Side-chain replacements in a minibinder against a BD-FAE-like protein

The target is a BD-FAE-like domain-containing protein from Burkholderiales, possibly a single domain of it: MSLALPLALSVPAQTLTFLEVLDRPDRPQPDQRLAYGDAPQQFGELWLPKGEGPHPVVLMIHGGCWQASLPGPELLAFQADALRAAGVAVWSISYRRVGHPGGGYPGTFDDVARGADRLHTLARRYPLDLKRLVATGHSAGGHLALWAAARPRIAAASPLKAAAPLPIPAVVAVAGIPDLAQASQRKLCGTSVDQLLGSAPTPALLQDTSPLALLPLRLPQTLMQGTQDRIVPPAASDDYRARATALGDTVEVVNLEGAGHFELIAPWTPAGQEVVARIVRAVR

The starting design is a 90-residue minibinder: LPDNDADQTDEDNQTVYNALEFQEAHYRYKMHSKQLAEALRTGKATQKEINQFLKNMEDAGDAIGEYGEKLKAAGELDAVLEYIADFLKP

Computed backbone of the complex, before any changes:
Amino acid sequence: MSLALPLALSVPAQTLTFLEVLDRPDRPQPDQRLAYGDAPQQFGELWLPKGEGPHPVVLMIHGGCWQASLPGPELLAFQADALRAAGVAVWSISYRRVGHPGGGYPGTFDDVARGADRLHTLARRYPLDLKRLVATGHSAGGHLALWAAARPRIAAASPLKAAAPLPIPAVVAVAGIPDLAQASQRKLCGTSVDQLLGSAPTPALLQDTSPLALLPLRLPQTLMQGTQDRIVPPAASDDYRARATALGDTVEVVNLEGAGHFELIAPWTPAGQEVVARIVRAVR
Amino acid sequence: LPDNDADQTDEDNQTVYNALEFQEAHYRYKMHSKQLAEALRTGKATQKEINQFLKNMEDAGDAIGEYGEKLKAAGELDAVLEYIADFLKP
């Protein structure tokens, strides 16, 4: 036997499957679905707490290995609802992905930037307090949440440079991918990083897309990891944390013992409850 | 020499990704099958809408086949099928 346990999702820790989250009954619905562009994927879902506000706000970015073939914001619906119930507004964005017309570099990053920056106009119509804002994302969305916060670090010559990116004062990356070169080398998400970038990573492709290459971010970063995660293993963040800390960033790593990849977005589990609590703490 | 990191191999990580795509393809097939069944039951769908549901099911079936073969080549197909057996029930 080359492995002590079967790789294919049969785990002694009894971690959640992808389907157990996706097919869970009574999936909650957002209050609004609002476009930020003309493509079908250029929308966000707004989750508003009860009460007058203004509410603290989470920019939420779904994963799915940057692939059109995997789920969109619906995979995070239970997490968004738990945050709404905790008094936090959620702006949960969709974006063009590999396999969509215009998806991949630069379109995927343009969409995350436009989706994030839509919060400026939303705050004029909805009771949102943009001074209390956290970006969060799951898996590939954790990469994009870190990237969205890192946008001020992008070099002036980059096609991704924006004049006035949304200020994002803190990030909670949930089973996130902070180092695209490592993800490509280790085949985290298979060949999806290479497809996202249009080729195997080069320094030129990484310099405006990989959070590692954009360090320091000069903002608090929380990396939440399941110790049984077989999709983005806990070690995937080690080089990022070391590099970020050496450059003077504050990075907290939270290891959720016994949790797999999907417990972290499942608020009916202890690990999912802890993730919600940490995001609420970070946004306050 | 292999990397001293005791984590999953690159081939293991590719198989994990293929298992995600396989599961999503099964989910899409089931959901499009339900959409088609409802459209036929109500009689309110246009022929264009029915053809789209059929196309979506065909695309999902093709993805099931593609990722199924990749999982079989890795020796993991039977394990994944057992893992999602309850979802696959009619």
């Amino acid at each position: 036997m080359s492995l002590a346990l079967p790789l294919a999702l049969s785990v002694p820790a009894q971690t959640l499957t992808f389907l157990e989250v996706l097919d869970r009954p009574d999936r909650p619905q957002p209050d609004q679905r609002l476009a930020y562009g003309d493509a079908p994927q250029q929308f966000g879902e707004l989750w508003l707490p009860k009460g007058e506000g203004p509410h603290p706000v989470v920019l939420m970015i779904h994963g799915g290995c940057w692939q059109a073939s995997l789920p969109g914001p619906e995979l995070l619906a239970f997490q968004a609802d738990a945050l709404r119930a905790a008094g936090v507004a959620v702006w949960s964005i969709s974006y063009r992905r590999v396999g969509h017309p215009g998806g991949g570099y630069p379109g995927t990053f343009d969409d995350v930037a436009r989706g994030a920056d839509r919060l400026h106009t939303l705050a004029r119509r909805y009771p949102l307090d943009l001074k209390r804002l956290v970006a969060t994302g799951h898996s590939a969305g954790g990469h994009l949440a870190l990237w969205a916060a890192a946008r001020p670090r992008i070099a002036a010559a980059s096609p991704l440079k924006a004049a006035a990116p949304l200020p994002i004062p803190a990030v909670v990356a949930v089973a996130g991918i902070p180092d695209l070169a490592q993800a490509s080398q280790r085949k985290l998400c298979g060949t999806s990083v290479d497809q996202l970038l249009g080729s195997a990573p080069t320094p030129a492709l990484l310099q405006d897309t990989s959070p590692l290459a954009l360090l320091p971010l000069r903002l608090p970063q929380t990396l939440m990891q399941g110790t049984q995660d077989r999709i983005v293993p806990p070690a995937a963040s080690d080089d990022y944390r070391a590099r970020a800390t050496a450059l003077g960033d504050t990075v907290e790593v939270v290891n959720l013992e016994g949790a797999g990849h999907f417990e972290l977005i499942a608020p009916w589990t202890p690990a999912g409850q802890e993730v919600v609590a940490r995001i609420v703490r970070a946004v306050r | 020499l292999p990397d001293n990191d005791a984590d999953q191999t690159d081939e293991d990580n590719q198989t994990v990704y293929n298992a995600l795509e396989f599961q999503e393809a099964h989910y899409r097939y089931k959901m499009h099958s339900k959409q088609l069944a409802e459209a036929l039951r109500t009689g309110k769908a246009t022929q264009k809408e029915i053809n789209q549901f059929l196309k979506n099911m065909e695309d999902a079936g093709d993805a099931i086949g593609e990722y199924g073969e990749k999982l079989k080549a890795a020796g993991e197909l039977d394990a994944v099928l057992e893992y999602i057996a309850d979802f696959l029930k009619p």

The site includes a target helix bearing Phe18, Leu19 and Leu22, and target loops around Cys65 to Leu70, Arg186 to Gly190 and Gln228 to Ile231. The binder meets it with its opening loop and its first and third helices. All structures and outcomes here are computed predictions, not laboratory measurements. Each variant is made from, and compared with, the incumbent, the best design so far.

What follows from Glu24→Leu, Ile84→Lys and Phe87→Tyr? Glu24, in the first helix, lies against target Phe18, Leu70 and Pro71. The other two, in the third helix, touch target Leu19, and Phe87 also meets target Asp23. The variant ranks about level and is set aside. Leu24 keeps the same partners, while Lys84 trades target Leu19 for a salt bridge to target Glu20 and a backbone hydrogen bond, perhaps an even exchange.

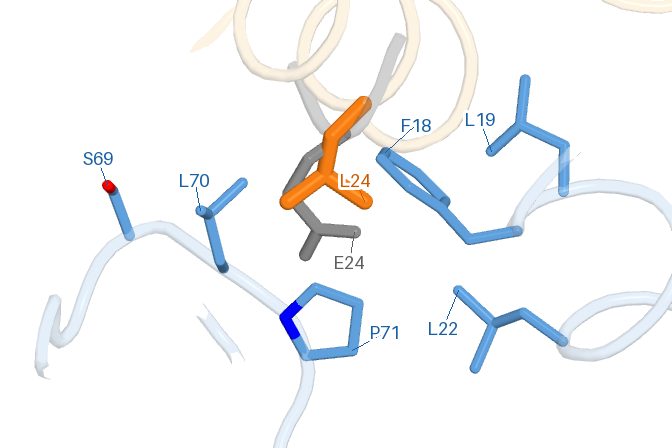
Glu24→Leu beside target Phe18, Leu70 and Pro71, with the old side chain gray, the new one orange and target residues blue. Only one of the repeated predictions is pictured each time, with dashes for its possible hydrogen bonds; only those that persist from model to model count as bonds in the text.

How do Asp10→Phe and Val16→Lys fare in the first helix? Asp10 forms a salt bridge with target Arg186, and Val16 touches target Leu7 and Ile231. Predicted affinity falls sharply, and the variant cannot be placed reliably on the target. A charge among hydrophobic neighbors is a plausible cause, though the bulky phenylalanine may contribute.

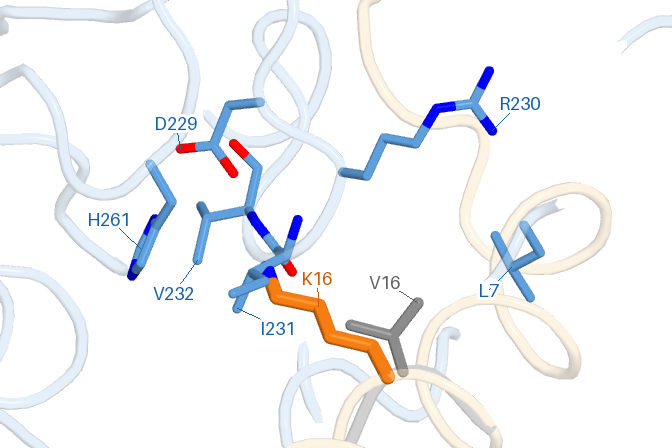
Val16→Lys, laid onto the incumbent's pose, near target Leu7 and Ile231.

What about Glu21→Arg, Gln23→Val and Ile84→Asn? Glu21 hydrogen-bonds to target Ser69 and touches Leu70, Gln23 rests on target Phe18 and Leu19, and Ile84 shares that leucine. The set is predicted to be tolerated, leaving the incumbent in place. Arg21 and Val23 keep their predecessors' partners, while Asn84 loses steady contact. Position 21 seems not to need a negative charge.

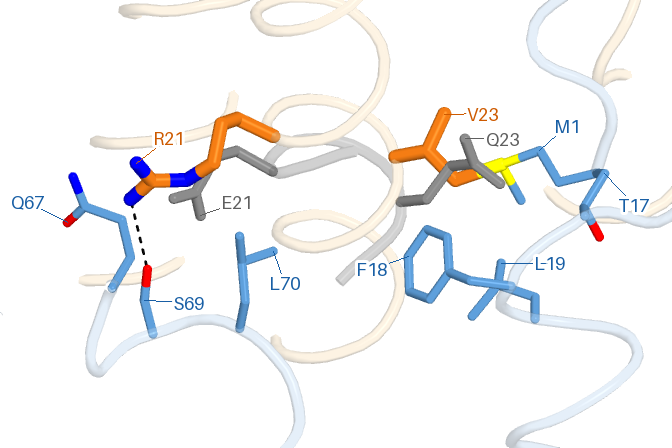
Gln23→Val and Glu21→Arg with target Phe18, Leu19, Ser69 and Leu70.

What does Tyr83→Arg do alone, in place of a third-helix ring lying against target Leu9 and Thr17? It ranks far lower. The arginine hydrogen-bonds to target Gln14 and Thr15 and pairs with target Glu20, but the binder shifts and loses hydrogen bonds to the backbones of target Arg186 and Arg230. The local gains may come at the expense of the fit elsewhere.

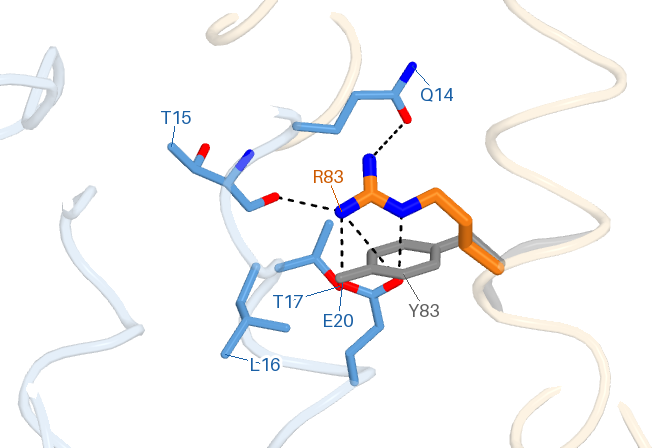
Tyr83→Arg near target Gln14, Thr15, Thr17 and Glu20, with the old binder laid onto the new pose.

And Ile84→Glu, where the isoleucine touches target Leu19? Predicted affinity hardly moves, so the starting design stays. Glutamate still reaches that leucine, and binder Lys30 gains a salt bridge to target Asp23. Position 84 appears undemanding.

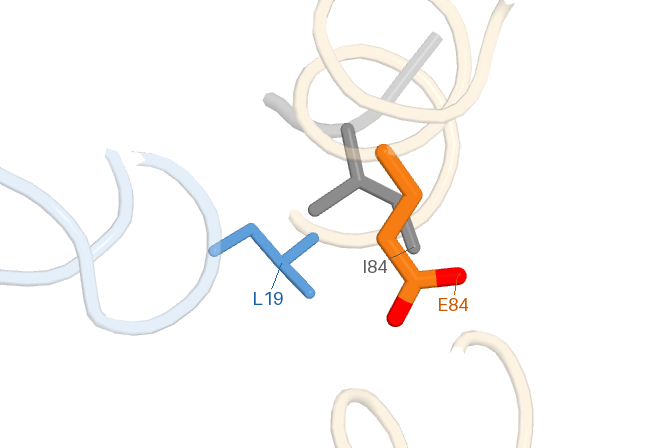
Ile84→Glu beside target Leu19.

What happens with Glu21→Leu and Glu24→Leu? Both glutamates touch target Leu70, and Glu21 also hydrogen-bonds to target Ser69. This variant ranks higher and becomes the incumbent. That hydrogen bond goes, but both leucines rest on target Leu70, and binder Tyr17 gains a hydrogen bond to target Ser192. Nonpolar side chains probably suit this patch because covering it no longer strips water from two carboxylates. Neither replacement is tested alone.

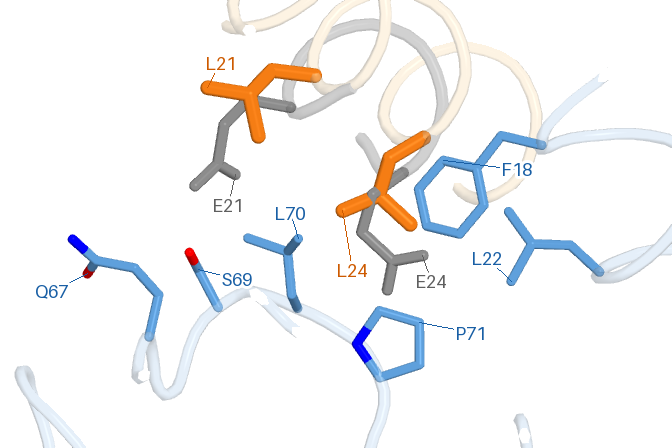
Glu21→Leu and Glu24→Leu around target Phe18, Ser69, Leu70 and Pro71.

How do Asp10→Pro and Phe87→Leu compare? Asp10 touches target Arg186 and Lys187, pairing with the arginine's charge, while Phe87 spans target Leu19 and Asp23. The variant is about equal by the score and is not kept. Pro10 holds both neighbors without the salt bridge, and the smaller Leu87 reaches only target Leu19. The two could be individually neutral or could offset each other.

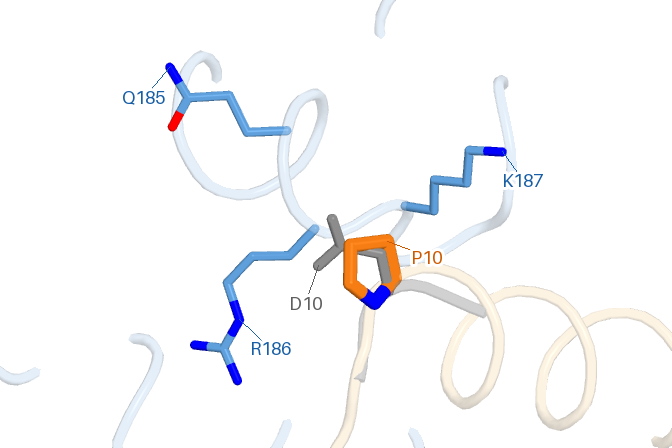
Asp10→Pro beside target Gln185, Arg186 and Lys187.

What comes of Tyr17→Val with Ala79→Leu? Tyr17, in the first helix, lies against target Cys65, Cys189 and Gly190 and hydrogen-bonds to target Ser192, while third-helix Ala79 has no lasting contact. The pair is predicted to be severely damaging. Val17 reaches only target Cys189, Leu79 finds no partner, and the binder moves, separating its Gln8 from target Arg186 and Arg230. Losing the long aromatic side chain is the likelier cause, although an effect of Leu79 on the fold cannot be excluded.

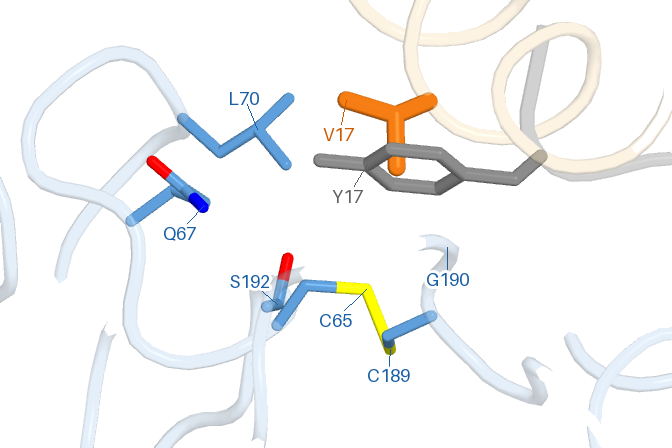
Tyr17→Val among target Cys65, Cys189, Gly190 and Ser192.

What if that tyrosine changes through Tyr17→Met, alongside Asp5→Gln at a loop residue that only grazes target Arg230? Predicted affinity falls. Met17 retains both target cysteines but not Gly190 or Ser192, Gln5 makes no steady contact, and the pose shifts. Methionine may replace some of the ring's bulk, but it cannot supply the hydroxyl.

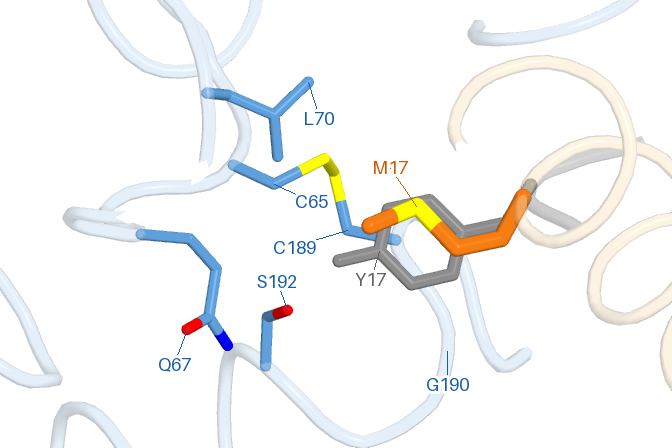
Tyr17→Met among target Cys65, Cys189, Gly190 and Ser192.

Where does Asp5→Asn rank, replacing the same glancing contact with target Arg230? It sits about level, and the incumbent stands. Asn5 hydrogen-bonds to the backbone of target Asp229 and touches target Pro233 and Pro234. The contacts do not explain why these additions bring no gain.

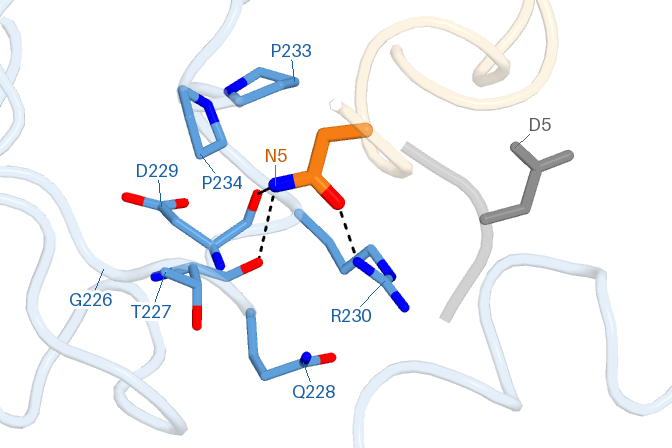
Asp5→Asn near target Asp229, Pro233 and Pro234, with the old binder laid onto the new pose.

What does Asp10→Pro do by itself, at the aspartate paired with target Arg186? It is predicted to be advantageous and is carried forward. Pro10 still touches target Arg186 and Lys187. Proline often suits the start of a helix, so its rigidity may outweigh the lost salt bridge. The result also implies that Phe87→Leu cancels this benefit in the earlier pairing.

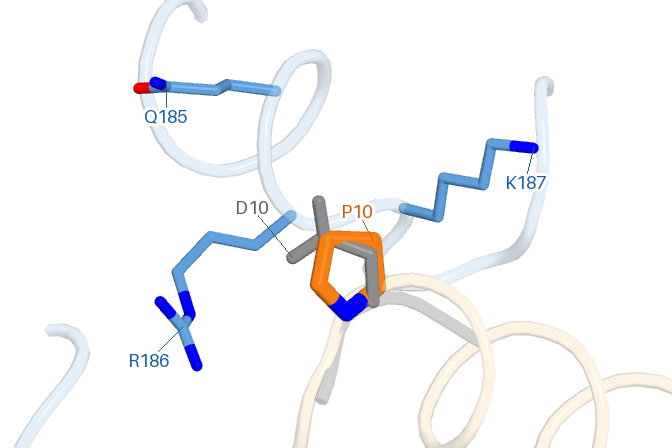
Asp10→Pro with target Gln185, Arg186 and Lys187.

How do Asp5→Pro, Leu24→Gly and Tyr83→Arg fare together? Asp5 now has no steady partner, Leu24 touches target Phe18, Leu70 and Pro71, and Tyr83 hydrogen-bonds to target Thr15 and rests on Thr17. The variant is superior by the score and takes over as incumbent. In a shifted pose, Pro5 lies along target Gln228, Asp229 and Arg230, and binder Leu1 and Pro2 also engage that arginine. Gly24 makes only faint contact, and Arg83 bonds to the backbone of target Thr15. A better-seated opening loop may explain the gain, but no replacement is isolated. Since Tyr83→Arg alone ranks far lower in the starting design, its effect may depend on context.

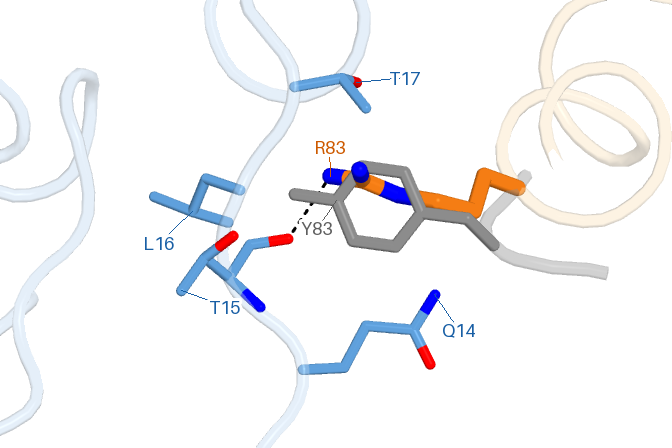
Tyr83→Arg beside target Gln14, Thr15, Leu16 and Thr17.

What about Tyr27→Val and Arg28→Val, farther along the first helix? Tyr27 covers target Leu19 and Leu22, and Arg28 hydrogen-bonds to the backbone of target Ser69. Predicted affinity falls steeply. Val27 keeps both leucines, while Val28 touches target Leu70 and Pro71 without the hydrogen bond. That missing bond, the smaller surface at position 27, or valine's weak helix propensity could each be responsible.

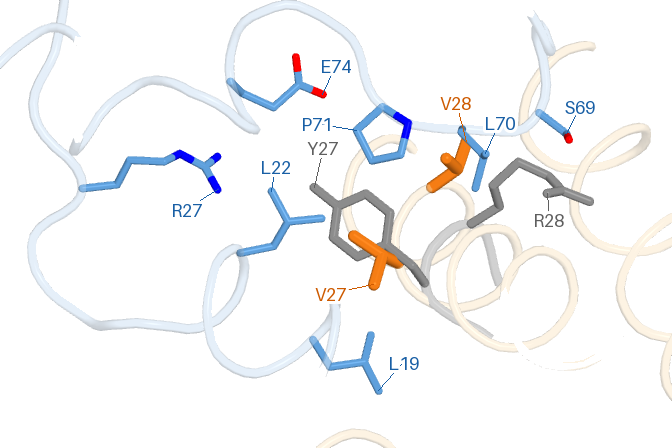
Tyr27→Val and Arg28→Val with target Leu19, Leu22, Ser69, Leu70 and Pro71.

What follows from Gln14→Lys, where the first-helix glutamine just brushes target Lys187, Gly190 and Thr191? It is predicted to be tolerated, but does not displace the incumbent. Lys14 rests against target Lys187, where like charges may offset any benefit of closer packing.

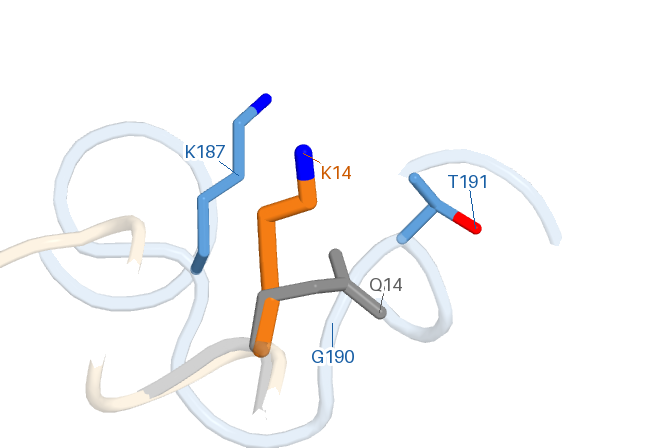
Gln14→Lys near target Lys187, Gly190 and Thr191.

How do Pro5→Asp, Gln23→Leu and Arg28→Leu compare? Pro5 lies along target Gln228 to Arg230, Gln23 touches target Phe18 and Leu19, and Arg28 bonds to the backbone of target Ser69. The variant ranks lower. The binder shifts, Asp5 has no steady partner, and binder Leu1 and Pro2 leave target Arg230. Leu23 adds target Thr17, while Leu28 touches target Ser69 without a hydrogen bond. The released loop and the lost bond are both plausible causes.

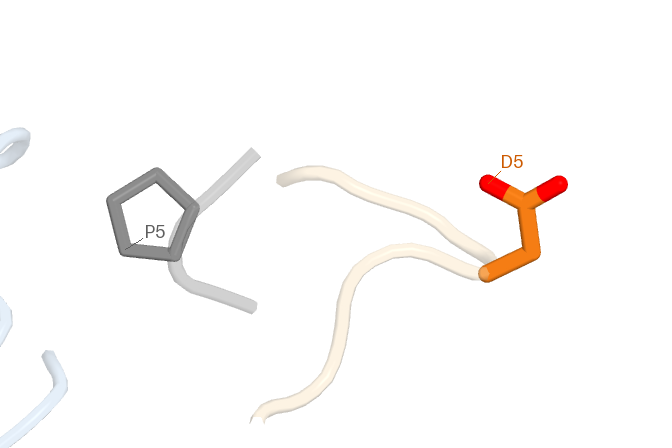
Pro5→Asp, with the old binder laid onto the new pose.

The best design overall carries Asp5→Pro, Asp10→Pro, Glu21→Leu, Glu24→Gly and Tyr83→Arg. It ranks far higher than the start, and its interface is predicted with confidence.

Its sequence is: LPDNPADQTPEDNQTVYNALLFQGAHYRYKMHSKQLAEALRTGKATQKEINQFLKNMEDAGDAIGEYGEKLKAAGELDAVLERIADFLKP

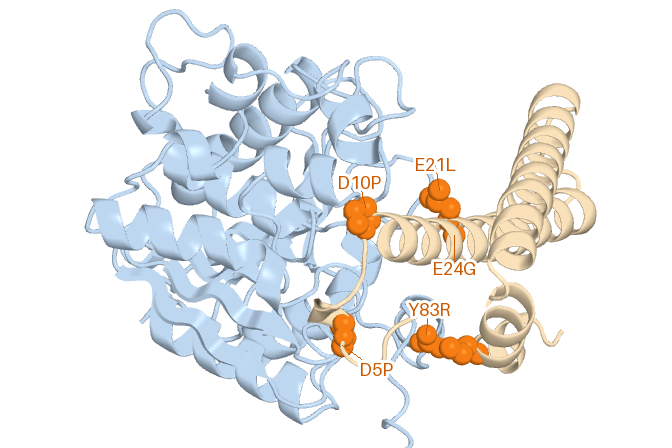
The final complex, with the target pale blue, the binder pale orange and side chains that differ from the start as orange spheres.

For this target, the predictions favor an interface carried mainly by the binder's first helix. Tyr17 offers a ring to target Cys65 and Cys189 and hydrogen bonds to target Gln67 and Ser192. Nonpolar Val16 and Leu20 cover target Ile231, and Leu21 meets target Leu70, with an uncharged residue nearby at position 24. Tyr27 spreads over target Leu19 and Leu22, while Arg28 donates a hydrogen bond to the backbone of target Ser69. Binder Gln8 and Asn13 also bond to the target backbone, though they, like Leu20, are never varied.

Around that helix, the predictions favor proline at binder positions 5 and 10, beside target Arg230 and Arg186 respectively, and an aromatic ring at 87. Positions 14 and 84 appear permissive. With the caution that most replacements are tested in groups, the predictions argue against a charge at 16, smaller aliphatic residues at 17 and 27, and losing the hydrogen-bond donor at 28. They also disfavor new polar contacts that come at the cost of the binder's hold on target Arg186 and Arg230.